The target is an LRR 5 domain containing protein from Cucujiformia.

Target sequence (residues unprefixed): MLLKLGAIQIHNGFQFSLNKLDLSGTENAPVAVQDVRRFRNLRVLSLSRLSQQILSVEDFLEFGTDLEELKITFGHLQIIKNNAFKHVHGLKKLQLSDNKINNIENNAFVDISHSLVSLKLFHAFSSSVQNFPTEAIKTLSNLEELDISNNEIKNMPDTSFHFLKKLKRLSIQDNIIEIVYKGTFQVIINFMLI

Starting antibody Fv (heavy chain H:, light chain L:, each numbered sequentially): VH: EVQLQQSGTVLARPGASVKMSCKASGYTFTRQTMHWVKQRPGQGLEWIGTIFPRYGEASYNQKFKGKAKLTAVTSASTAYMEVSSLTNEDSAVYYCTRANFKLKGAFDYWGQGTSVTVSS VL: DVLMTQTPLSLPVSLGDQASISCRSSQSLLLLDGTNYLEWYLQKPGQSPKLLIYKASNRFSGVPDRFSGSGSGTDFTLKISRVEAEDLGVYYCFQHSLYYTFGGGTKLEIK

Here is the predicted structure of the unmutated complex.
């Protein structure tokens, strides 16, 4: 059963039966990732309007290992720290769209490198981020879908997709990319003409 | 030049719904979020919510959840807001405005406003 | 939630005077990227609001240099060095560092 409330009230036994949760923070009831740690059987978690600026390993302490889909949107995330997803290492789908991210540390995704098949970062970055986050992305060897559209990315090295051998869907439209190199032939590419 | 053209004045009865439009031109509609703002007569500005047109994802001020519904049609470069279960408190001018990513999300262009009057 | 308090509510001036409008937030607007997500808007009678200042201190394109914004954290100020007739109207601060909040407005009017 999917519960959609601005705040959570926990009832005995309910946290063991719930596998999907969709929450939104409000001015009167702010929500952080760690607030939902008691729902140990969640498979799908969607959080919007979080007040949180940093995503780190501590946020997922005591989460169950069944989490497959995580969506954090319309928030204020700025930094994704190394090993942030260590305790949710079975994650298959991650969306961090509509945030203010200015730094994804190089080892941010290392713990989900083999499990993650979909990464959506549309409208995810601060407008000051102009470089494709090659070091963080290159570890995602099983990635099948990457959406990094609607950012201000200008620079994409020719090695940007070299390590993404399973990539089937690529969305990079609505960026300011200046050069596309030959190495992108093995993926589907959408471009915005400048 | 960027323009946001809003639909015309609405006179409505209590309990009805109104759907107003905001047609964008002069920029790539799918690159920016669209925001909606309420202003009652003689009152200040109140933020209603935002929509990201490409994906149809919206986020609302809690006060307006269930009252306002934001949608967009990307092929027509048009955002819509529906206000339901109208009461006298919904009589206001409603603005659409574009958040510009290069200005860190500032509202650089505004529509002319849609006036809604709810009367018995 | 973040409350935005503007003072004064009304500011009567003579043309050519310096004007100063205050905006205070209940929480710091300074994020980890070093940015205060705070804007100033002017709404002239019968018109839509117009952007004056973004990021607390950056003038929007076409805004005269007699307008200046300053402040960080919780206290912000809009200054007009020499008020002209076209500057009259209601000034709003707006923050989106944490959710979205307009100040209550300050009406700039002739004495």
């Amino acid at each position: 059963m999917l519960l959609k409330l601005g705040a959570i009230q926990i009832h005995n036994g309910f946290q063991f039966s719930l596998n999907k949760l969709d929450l939104s923070g409000t001015e009167n009831a702010p929500v952080a990732v760690q607030d939902v740690r008691r729902f140990r059987n969640l498979r799908v978690l969607s959080l919007s309007r979080l007040s949180q600026q940093i995503l780190s390993v501590e946020d997922f302490l005591e989460f169950g290992t069944d989490l497959e889909e995580l969506k954090i949107t319309f928030g204020h995330l700025q930094i994704i720290k190394n090993n942030a997803f260590k305790h949710v290492h079975g994650l298959k789908k991650l969306q961090l769209s509509d945030n203010k991210i200015n730094n994804i540390e190089n080892n941010a995704f290392v713990d989900i490198s083999h499990s993650l098949v979909s990464l959506k970062l549309f409208h995810a970055f601060s407008s000051s981020v102009q470089n494709f986050p090659t070091e963080a992305i290159k570890t995602l060897s099983n990635l099948e879908e990457l959406d990094i559209s609607n950012n201000e990315i200008k620079n994409m090295p020719d090695t940007s997709f070299h390590f993404l051998k399973k990539l089937k869907r690529l969305s990079i439209q609505d960026n300011i990319i200046e050069i596309v190199y030959k190495g992108t032939f093995q993926v589907i590419i959408n471009f915005m003409l400048i | 030049e960027v323009q946001l053209q809003q639909s015309g004045t609405v006179l409505a009865r209590p309990g009805a719904s109104v759907k107003m439009s905001c047609k964008a031109s002069g920029y790539t509609f799918t690159r920016q979020t669209m925001h909606w703002v309420k202003q009652r007569p003689g009152q200040g500005l109140e933020w209603i919510g935002t929509i990201f047109p490409r994906y149809g994802e919206a986020s609302y001020n809690q006060k307006f959840k269930g009252k306002a519904k934001l949608t967009a049609v990307t092929s027509a470069s048009t955002a819509y807001m529906e206000v339901s279960s109208l009461t006298n408190e919904d009589s206001a001018v409603y603005y659409c405005t574009r958040a510009n990513f290069k200005l860190k999300g500032a509202f650089d262009y505004w529509g002319q406003g849609t006036s809604v009057t709810v009367s018995s | 939630d973040v409350l935005m308090t503007q003072t004064p509510l009304s500011l009567p001036v003579s043309l050519g005077d310096q004007a100063s409008i205050s905006c205070r937030s209940s929480q710091s607007l300074l994020l980890l990227d070093g940015t205060n997500y705070l804007e100033w808007y002017l709404q002239k009678p019968g018109q839509s609001p117009k952007l004056l200042i973004y990021k607390a201190s950056n003038r929007f394109s076409g805004v005269p240099d007699r307008f200046s914004g300053s402040g960080s954290g919780t206290d912000f100020t809009l200054k007009i060095s020499r008020v002209e007739a076209e500057d009259l109207g209601v000034y709003y601060c707006f923050q989106h560092s944490l959710y979205y909040t307009f100040g209550g407005g300050t009406k700039l009017e002739i004495k």

All structures and effects of substitutions described here come from computer prediction, not measurement.

What does H:T33->H + L:L98->F do? H:T33 in CDR-H1 only grazes H123, and L:L98 in CDR-L3 rests against S51.

The mutant is predicted to weaken binding, so the starting design stays. The histidine hydrogen-bonds to D98 and packs against H123, but the phenylalanine merely skims S51, Q53 and H76. A rigid ring may fit this polar patch less well than leucine.

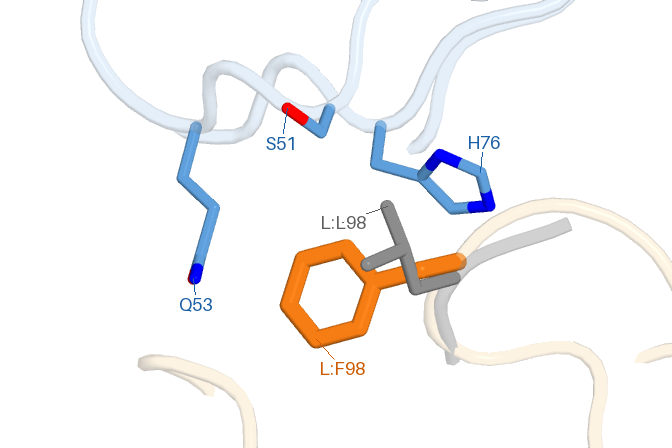
L:L98->F near S51, Q53 and H76, with the old side chain gray, the new one orange and target residues blue. The close-ups each come from a single predicted structure, whose polar contacts are dashed; the text counts only contacts that most of the models share.

What about H:F101->K + L:L98->F + L:Y99->F? H:F101 in CDR-H3 meets H123 and S127, L:L98 touches S51, and L:Y99 hydrogen-bonds to the backbone of T26 and R49.

Binding is predicted to weaken. The lysine reaches E152 and N150, while L:F99 lacks the hydroxyl for those bonds. L:F98 again makes little contact and, being common to both mutants, is a plausible culprit.

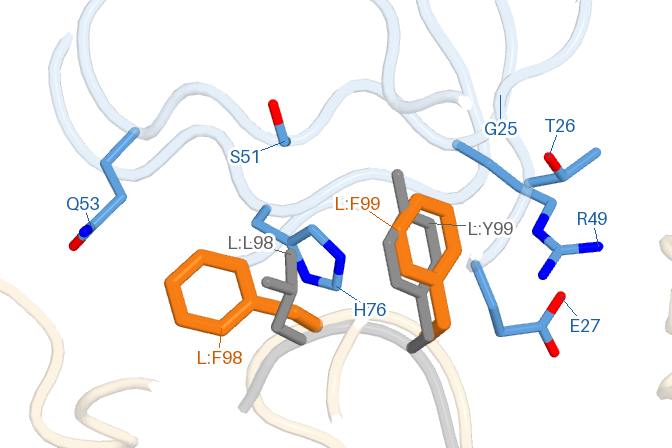
L:Y99->F and L:L98->F beside T26, R49, S51 and H76.

How does H:R31->S + H:G105->D + L:H96->N + L:Y99->F fare? H:R31 forms a salt bridge with E152, H:G105 has no steady contact, L:H96 bonds to K100 through its backbone, and L:Y99 anchors at T26 and R49.

This mutant is predicted to strengthen binding and becomes the best design so far. H:S31 gains a backbone bond to N150, H:D105 brushes H123, L:N96 keeps the K100 bond, and L:F99 lies against E27, R49 and H76. The salt bridge and hydroxyl appear dispensable, but the contacts do not reveal which substitution helps.

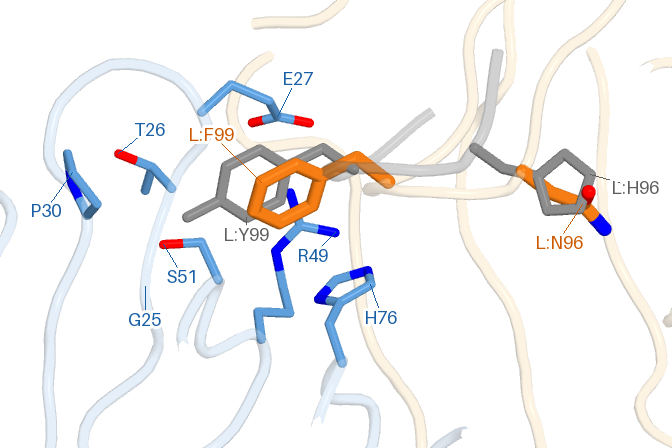
L:Y99->F and L:H96->N with E27, R49 and H76.

What follows from H:F101->K + H:K104->S? H:F101 now lies against H123, S127 and N150 to E152, while H:K104 hydrogen-bonds to S126, S127 and S128.

The pair is predicted to strengthen binding, and both are carried forward. H:K101 packs against H123 and E152 and bonds to the F125 backbone, and H:S104 retains a bond to S127. The positive charge may be better placed beside acidic E152 than among serines.

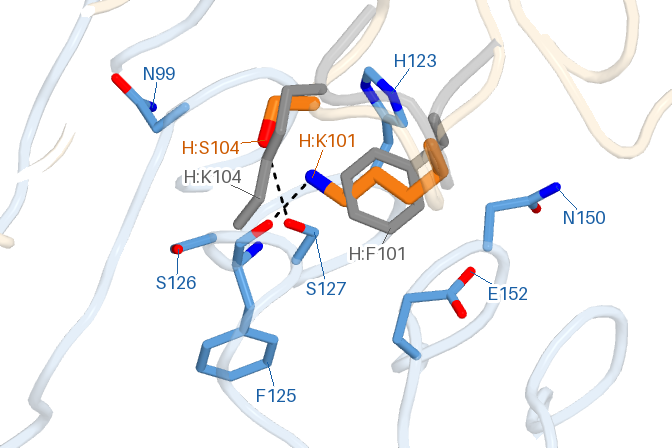
H:F101->K and H:K104->S among H123, F125, S127 and E152.

How about H:S31->R + H:R54->T + L:L32->F + L:F99->K? H:S31 contacts N150 and D174, H:R54 leans on Q173, L:L32 meets Q53, I54 and Q78, and L:F99 rests on R49.

Together they are predicted to weaken binding sharply. H:R31 bonds to N175 instead of N150, L:F32 extends to I79, and the short H:T54 hardly reaches Q173. L:K99 puts a positive charge against R49, a likely cost.

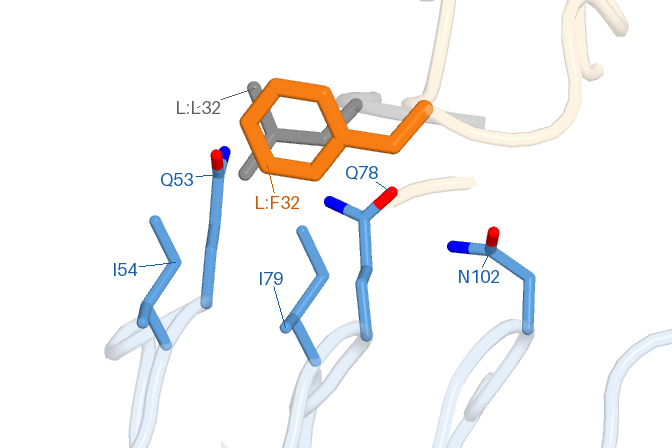
L:L32->F beside Q53, I54, Q78 and I79.

What happens with H:S31->D + H:F52->Y + H:D105->H + L:D33->V? H:S31 contacts N150 and D174, H:F52 sits against F122 and N150, H:D105 hydrogen-bonds to H123, and L:D33 bonds to Q78.

The mutant is predicted to weaken binding severely. It cannot be placed reliably on the target, so contacts offer no explanation. Repulsion between H:D31 and D174, or the loss of two hydrogen-bonding aspartates, might contribute.

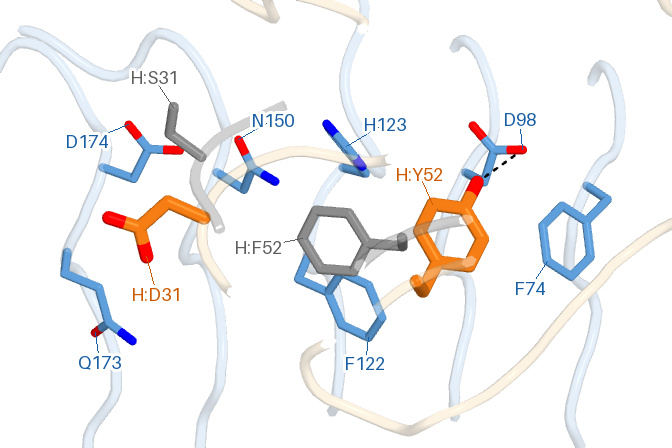
H:F52->Y and H:S31->D with F122, N150 and D174.

What is the effect of L:L31->V + L:S97->T + L:F99->E? L:L31 in CDR-L1 spans Q53, H76, Q78 and K100, the L:S97 backbone bonds to H76, and L:F99 rests on R49.

Binding is predicted to weaken greatly. L:E99 forms a salt bridge with R49, but L:V31 reaches only Q78 and L:T97 touches H76 without the bond. An exposed charge pair probably cannot repay that lost fit.

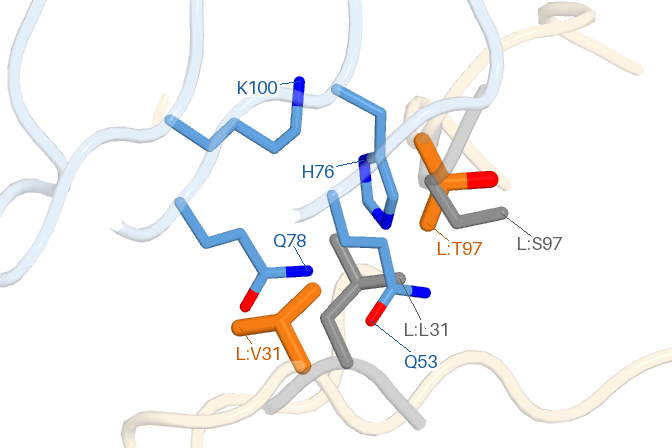
L:L31->V and L:S97->T near Q53, H76, Q78 and K100.

And H:Q32->N + L:D33->M? H:Q32 scarcely meets N150, whereas L:D33 bonds to Q78 through both backbone and side chain and touches N102.

These substitutions are predicted to weaken binding. H:N32 remains peripheral, and L:M33 keeps only the N102 contact. The likelier cause is methionine, a poor replacement for aspartate as a partner to the Q78 amide.

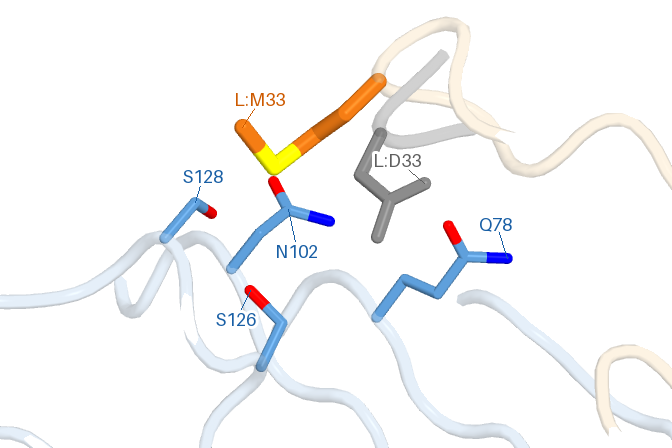
L:D33->M next to Q78 and N102.

What comes of H:T33->H + H:A58->T + L:L32->V? H:T33 grazes D98 and H123, H:A58 grazes F74, and L:L32 contacts Q53, I54 and Q78.

The combination is predicted to strengthen binding and replaces the best design so far. H:H33 bonds to D98 and packs against H123, H:T58 stays marginal, and L:V32 keeps Q53 and Q78. H:K102 also gains a salt bridge with E152. The histidine is a plausible contributor, though its earlier pairing with L:F98 shows that it guarantees nothing.

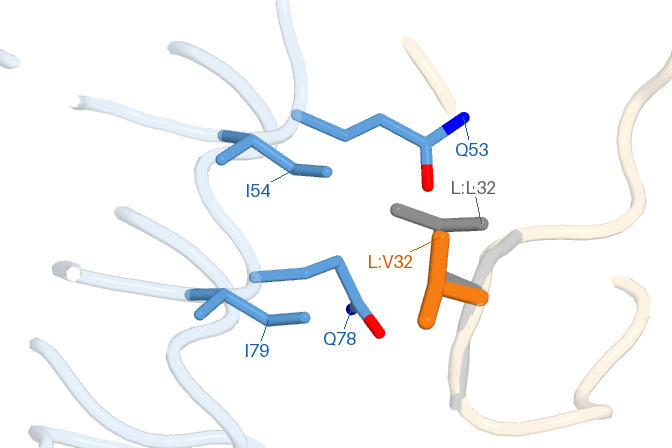
L:L32->V beside Q53, I54 and Q78.

How does H:Y55->F + L:L31->D + L:S97->G + L:F99->W compare? H:Y55 in CDR-H2 lies on F122 and hydrogen-bonds to D147 and S149. L:L31 spans Q53, H76 and Q78, L:S97 bonds to H76, and L:F99 touches R49.

It is predicted to weaken binding substantially. L:W99 covers more surface and L:G97 keeps its backbone bond, but H:F55 loses both hydroxyl bonds and L:D31 holds only Q78. Those losses probably outweigh the larger ring's reach.

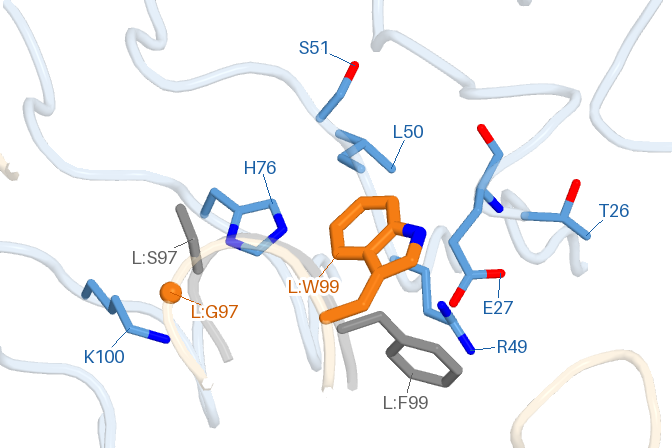
L:F99->W and L:S97->G with E27, R49, S51 and H76.

What does H:S31->F + H:S104->G + L:L31->K bring? H:S31 contacts N150 and D174, H:S104 bonds to S127, and L:L31 bridges Q53, H76 and Q78.

Here binding is predicted to weaken markedly. H:F31 adds contact with Q173, but H:R54 loses Q173 and its salt bridge to D174, perhaps crowded out. H:G104 forfeits the S127 bond, and L:K31 touches only the like-charged K100.

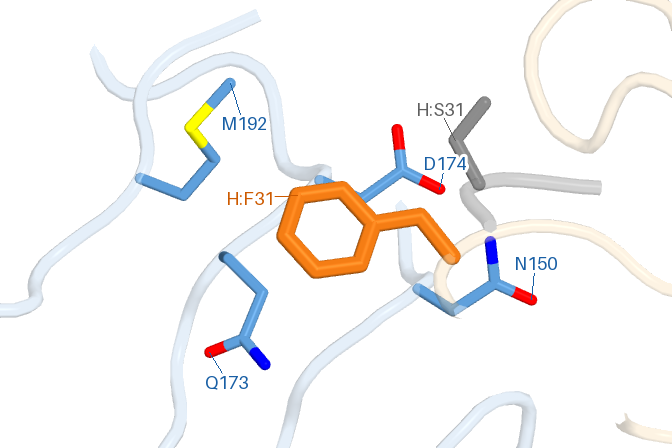
H:S31->F near N150, Q173 and D174.

What about L:L31->Q + L:V32->T + L:L98->Y? The first two residues both rest on Q53 and Q78, L:L31 also touches H76, and L:L98 meets S51 and H76.

This mutant is predicted to weaken binding. All three new side chains make hydrogen bonds, L:Q31 and L:T32 to Q78 and L:Y98 to Q53. However, packing is lost, as are the salt bridges from H:K101 and H:K102 to E152. Exposed hydrogen bonds compete with water and may add little.

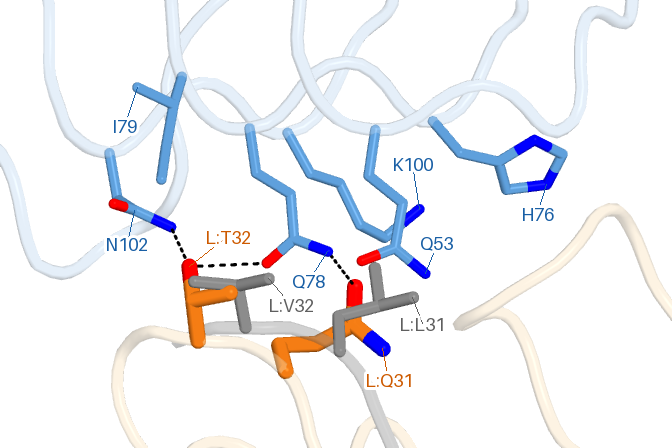
L:V32->T and L:L31->Q among Q53, H76, Q78 and N102.

What results from H:H33->K + H:R54->Y + H:E57->D + L:L98->Y? H:H33 engages D98 and H123, H:R54 holds Q173 and D174, H:E57 lies on F74 and F122 near like-charged D98, and L:L98 meets S51 and H76.

The set is predicted to weaken binding considerably. H:K33 pairs with D98, H:D57 pairs with K71, H:Y54 turns to F122 and D147, and L:Y98 bonds to Q53. These contacts look reasonable and leave the drop largely unexplained, though releasing Q173 and D174 may matter.

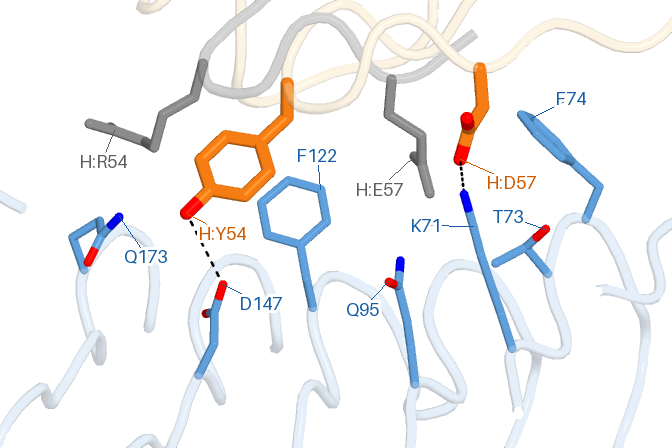
H:E57->D and H:R54->Y with K71, F74, F122 and D147.

How does H:K101->F + L:L31->I do? H:K101 forms a salt bridge with E152 and lies along H123, N150 and N151, while L:L31 spans Q53, H76 and Q78.

Binding is predicted to weaken. H:F101 still packs well but cannot pair with E152, and H:K102 loses its bridge too. L:I31 gives up Q53 and H76 for K100, suggesting that leucine's shape matters as well as its nonpolar character.

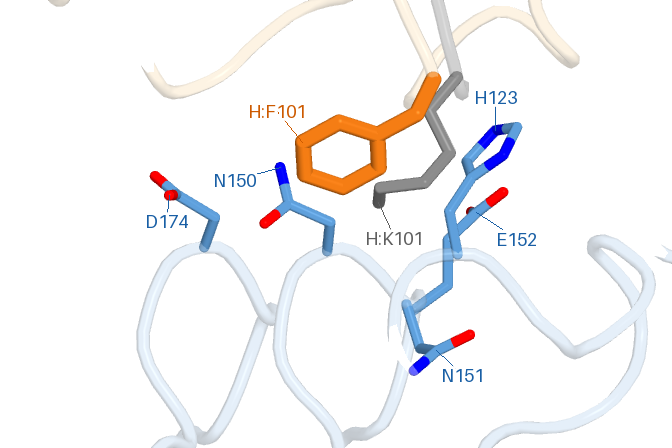
H:K101->F beside H123, N150, N151 and E152.

What does H:S31->Y + L:D33->L + L:L98->Y change? H:S31 contacts N150 and D174, L:D33 bonds to Q78, and L:L98 touches S51 and H76.

The mutant is predicted to weaken binding steeply. H:Y31 lies on Q173 and D174 while H:R54 loses its D174 salt bridge, L:L33 lets go of Q78, and L:Y98 leaves S51. Each echoes an earlier loss, so several may contribute.

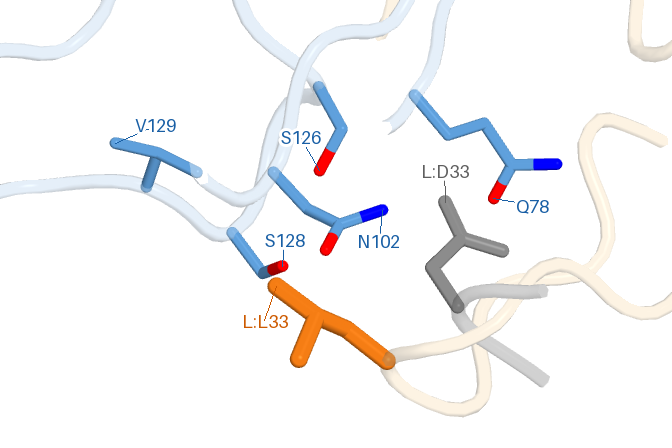
L:D33->L near Q78 and N102.

Which design is best overall? It carries H:R31->S + H:T33->H + H:A58->T + H:F101->K + H:K104->S + H:G105->D + L:L32->V + L:H96->N + L:Y99->F. Its interface is confidently modelled, and it is predicted to bind far more strongly than the start.

Final sequence: VH: EVQLQQSGTVLARPGASVKMSCKASGYTFTSQHMHWVKQRPGQGLEWIGTIFPRYGETSYNQKFKGKAKLTAVTSASTAYMEVSSLTNEDSAVYYCTRANKKLSDAFDYWGQGTSVTVSS VL: DVLMTQTPLSLPVSLGDQASISCRSSQSLLLVDGTNYLEWYLQKPGQSPKLLIYKASNRFSGVPDRFSGSGSGTDFTLKISRVEAEDLGVYYCFQNSLFYTFGGGTKLEIK

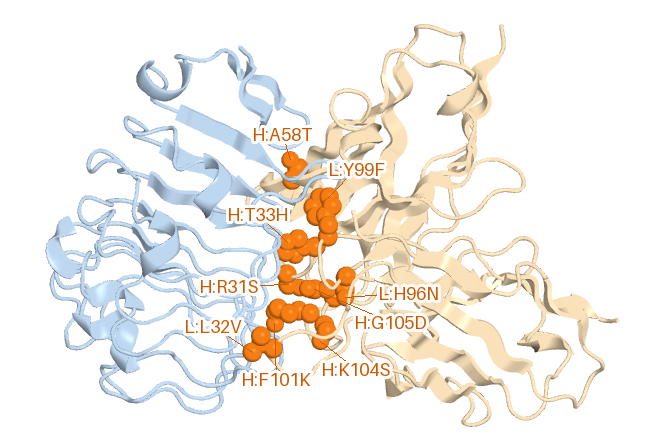
The whole final complex, with the target pale blue, the binder pale orange and side chains that differ from the start as orange spheres.

What does this target want from a binder? No substitution is tested alone, so these preferences are inferences. The predictions favor positive side chains facing the acidic patch: lysines at H:101 and H:102 for E152, and arginine at H:54 for D174. They favor aromatic H:F52 and H:Y55 against F122, with the tyrosine hydroxyl serving D147 and S149. Histidine suits H:33 beside D98, aspartate suits H:105 beside H123, and small serines suit H:31 and H:104.

On the light chain, they favor leucines at L:31 and L:98 fitted around H76, a nonpolar L:32, aspartate at L:33 for Q78, and phenylalanine at L:99 against R49. They argue against bulk at H:31, rings at L:98, nonpolar side chains at L:33, charges at L:99, and trading snug packing for exposed polar contacts.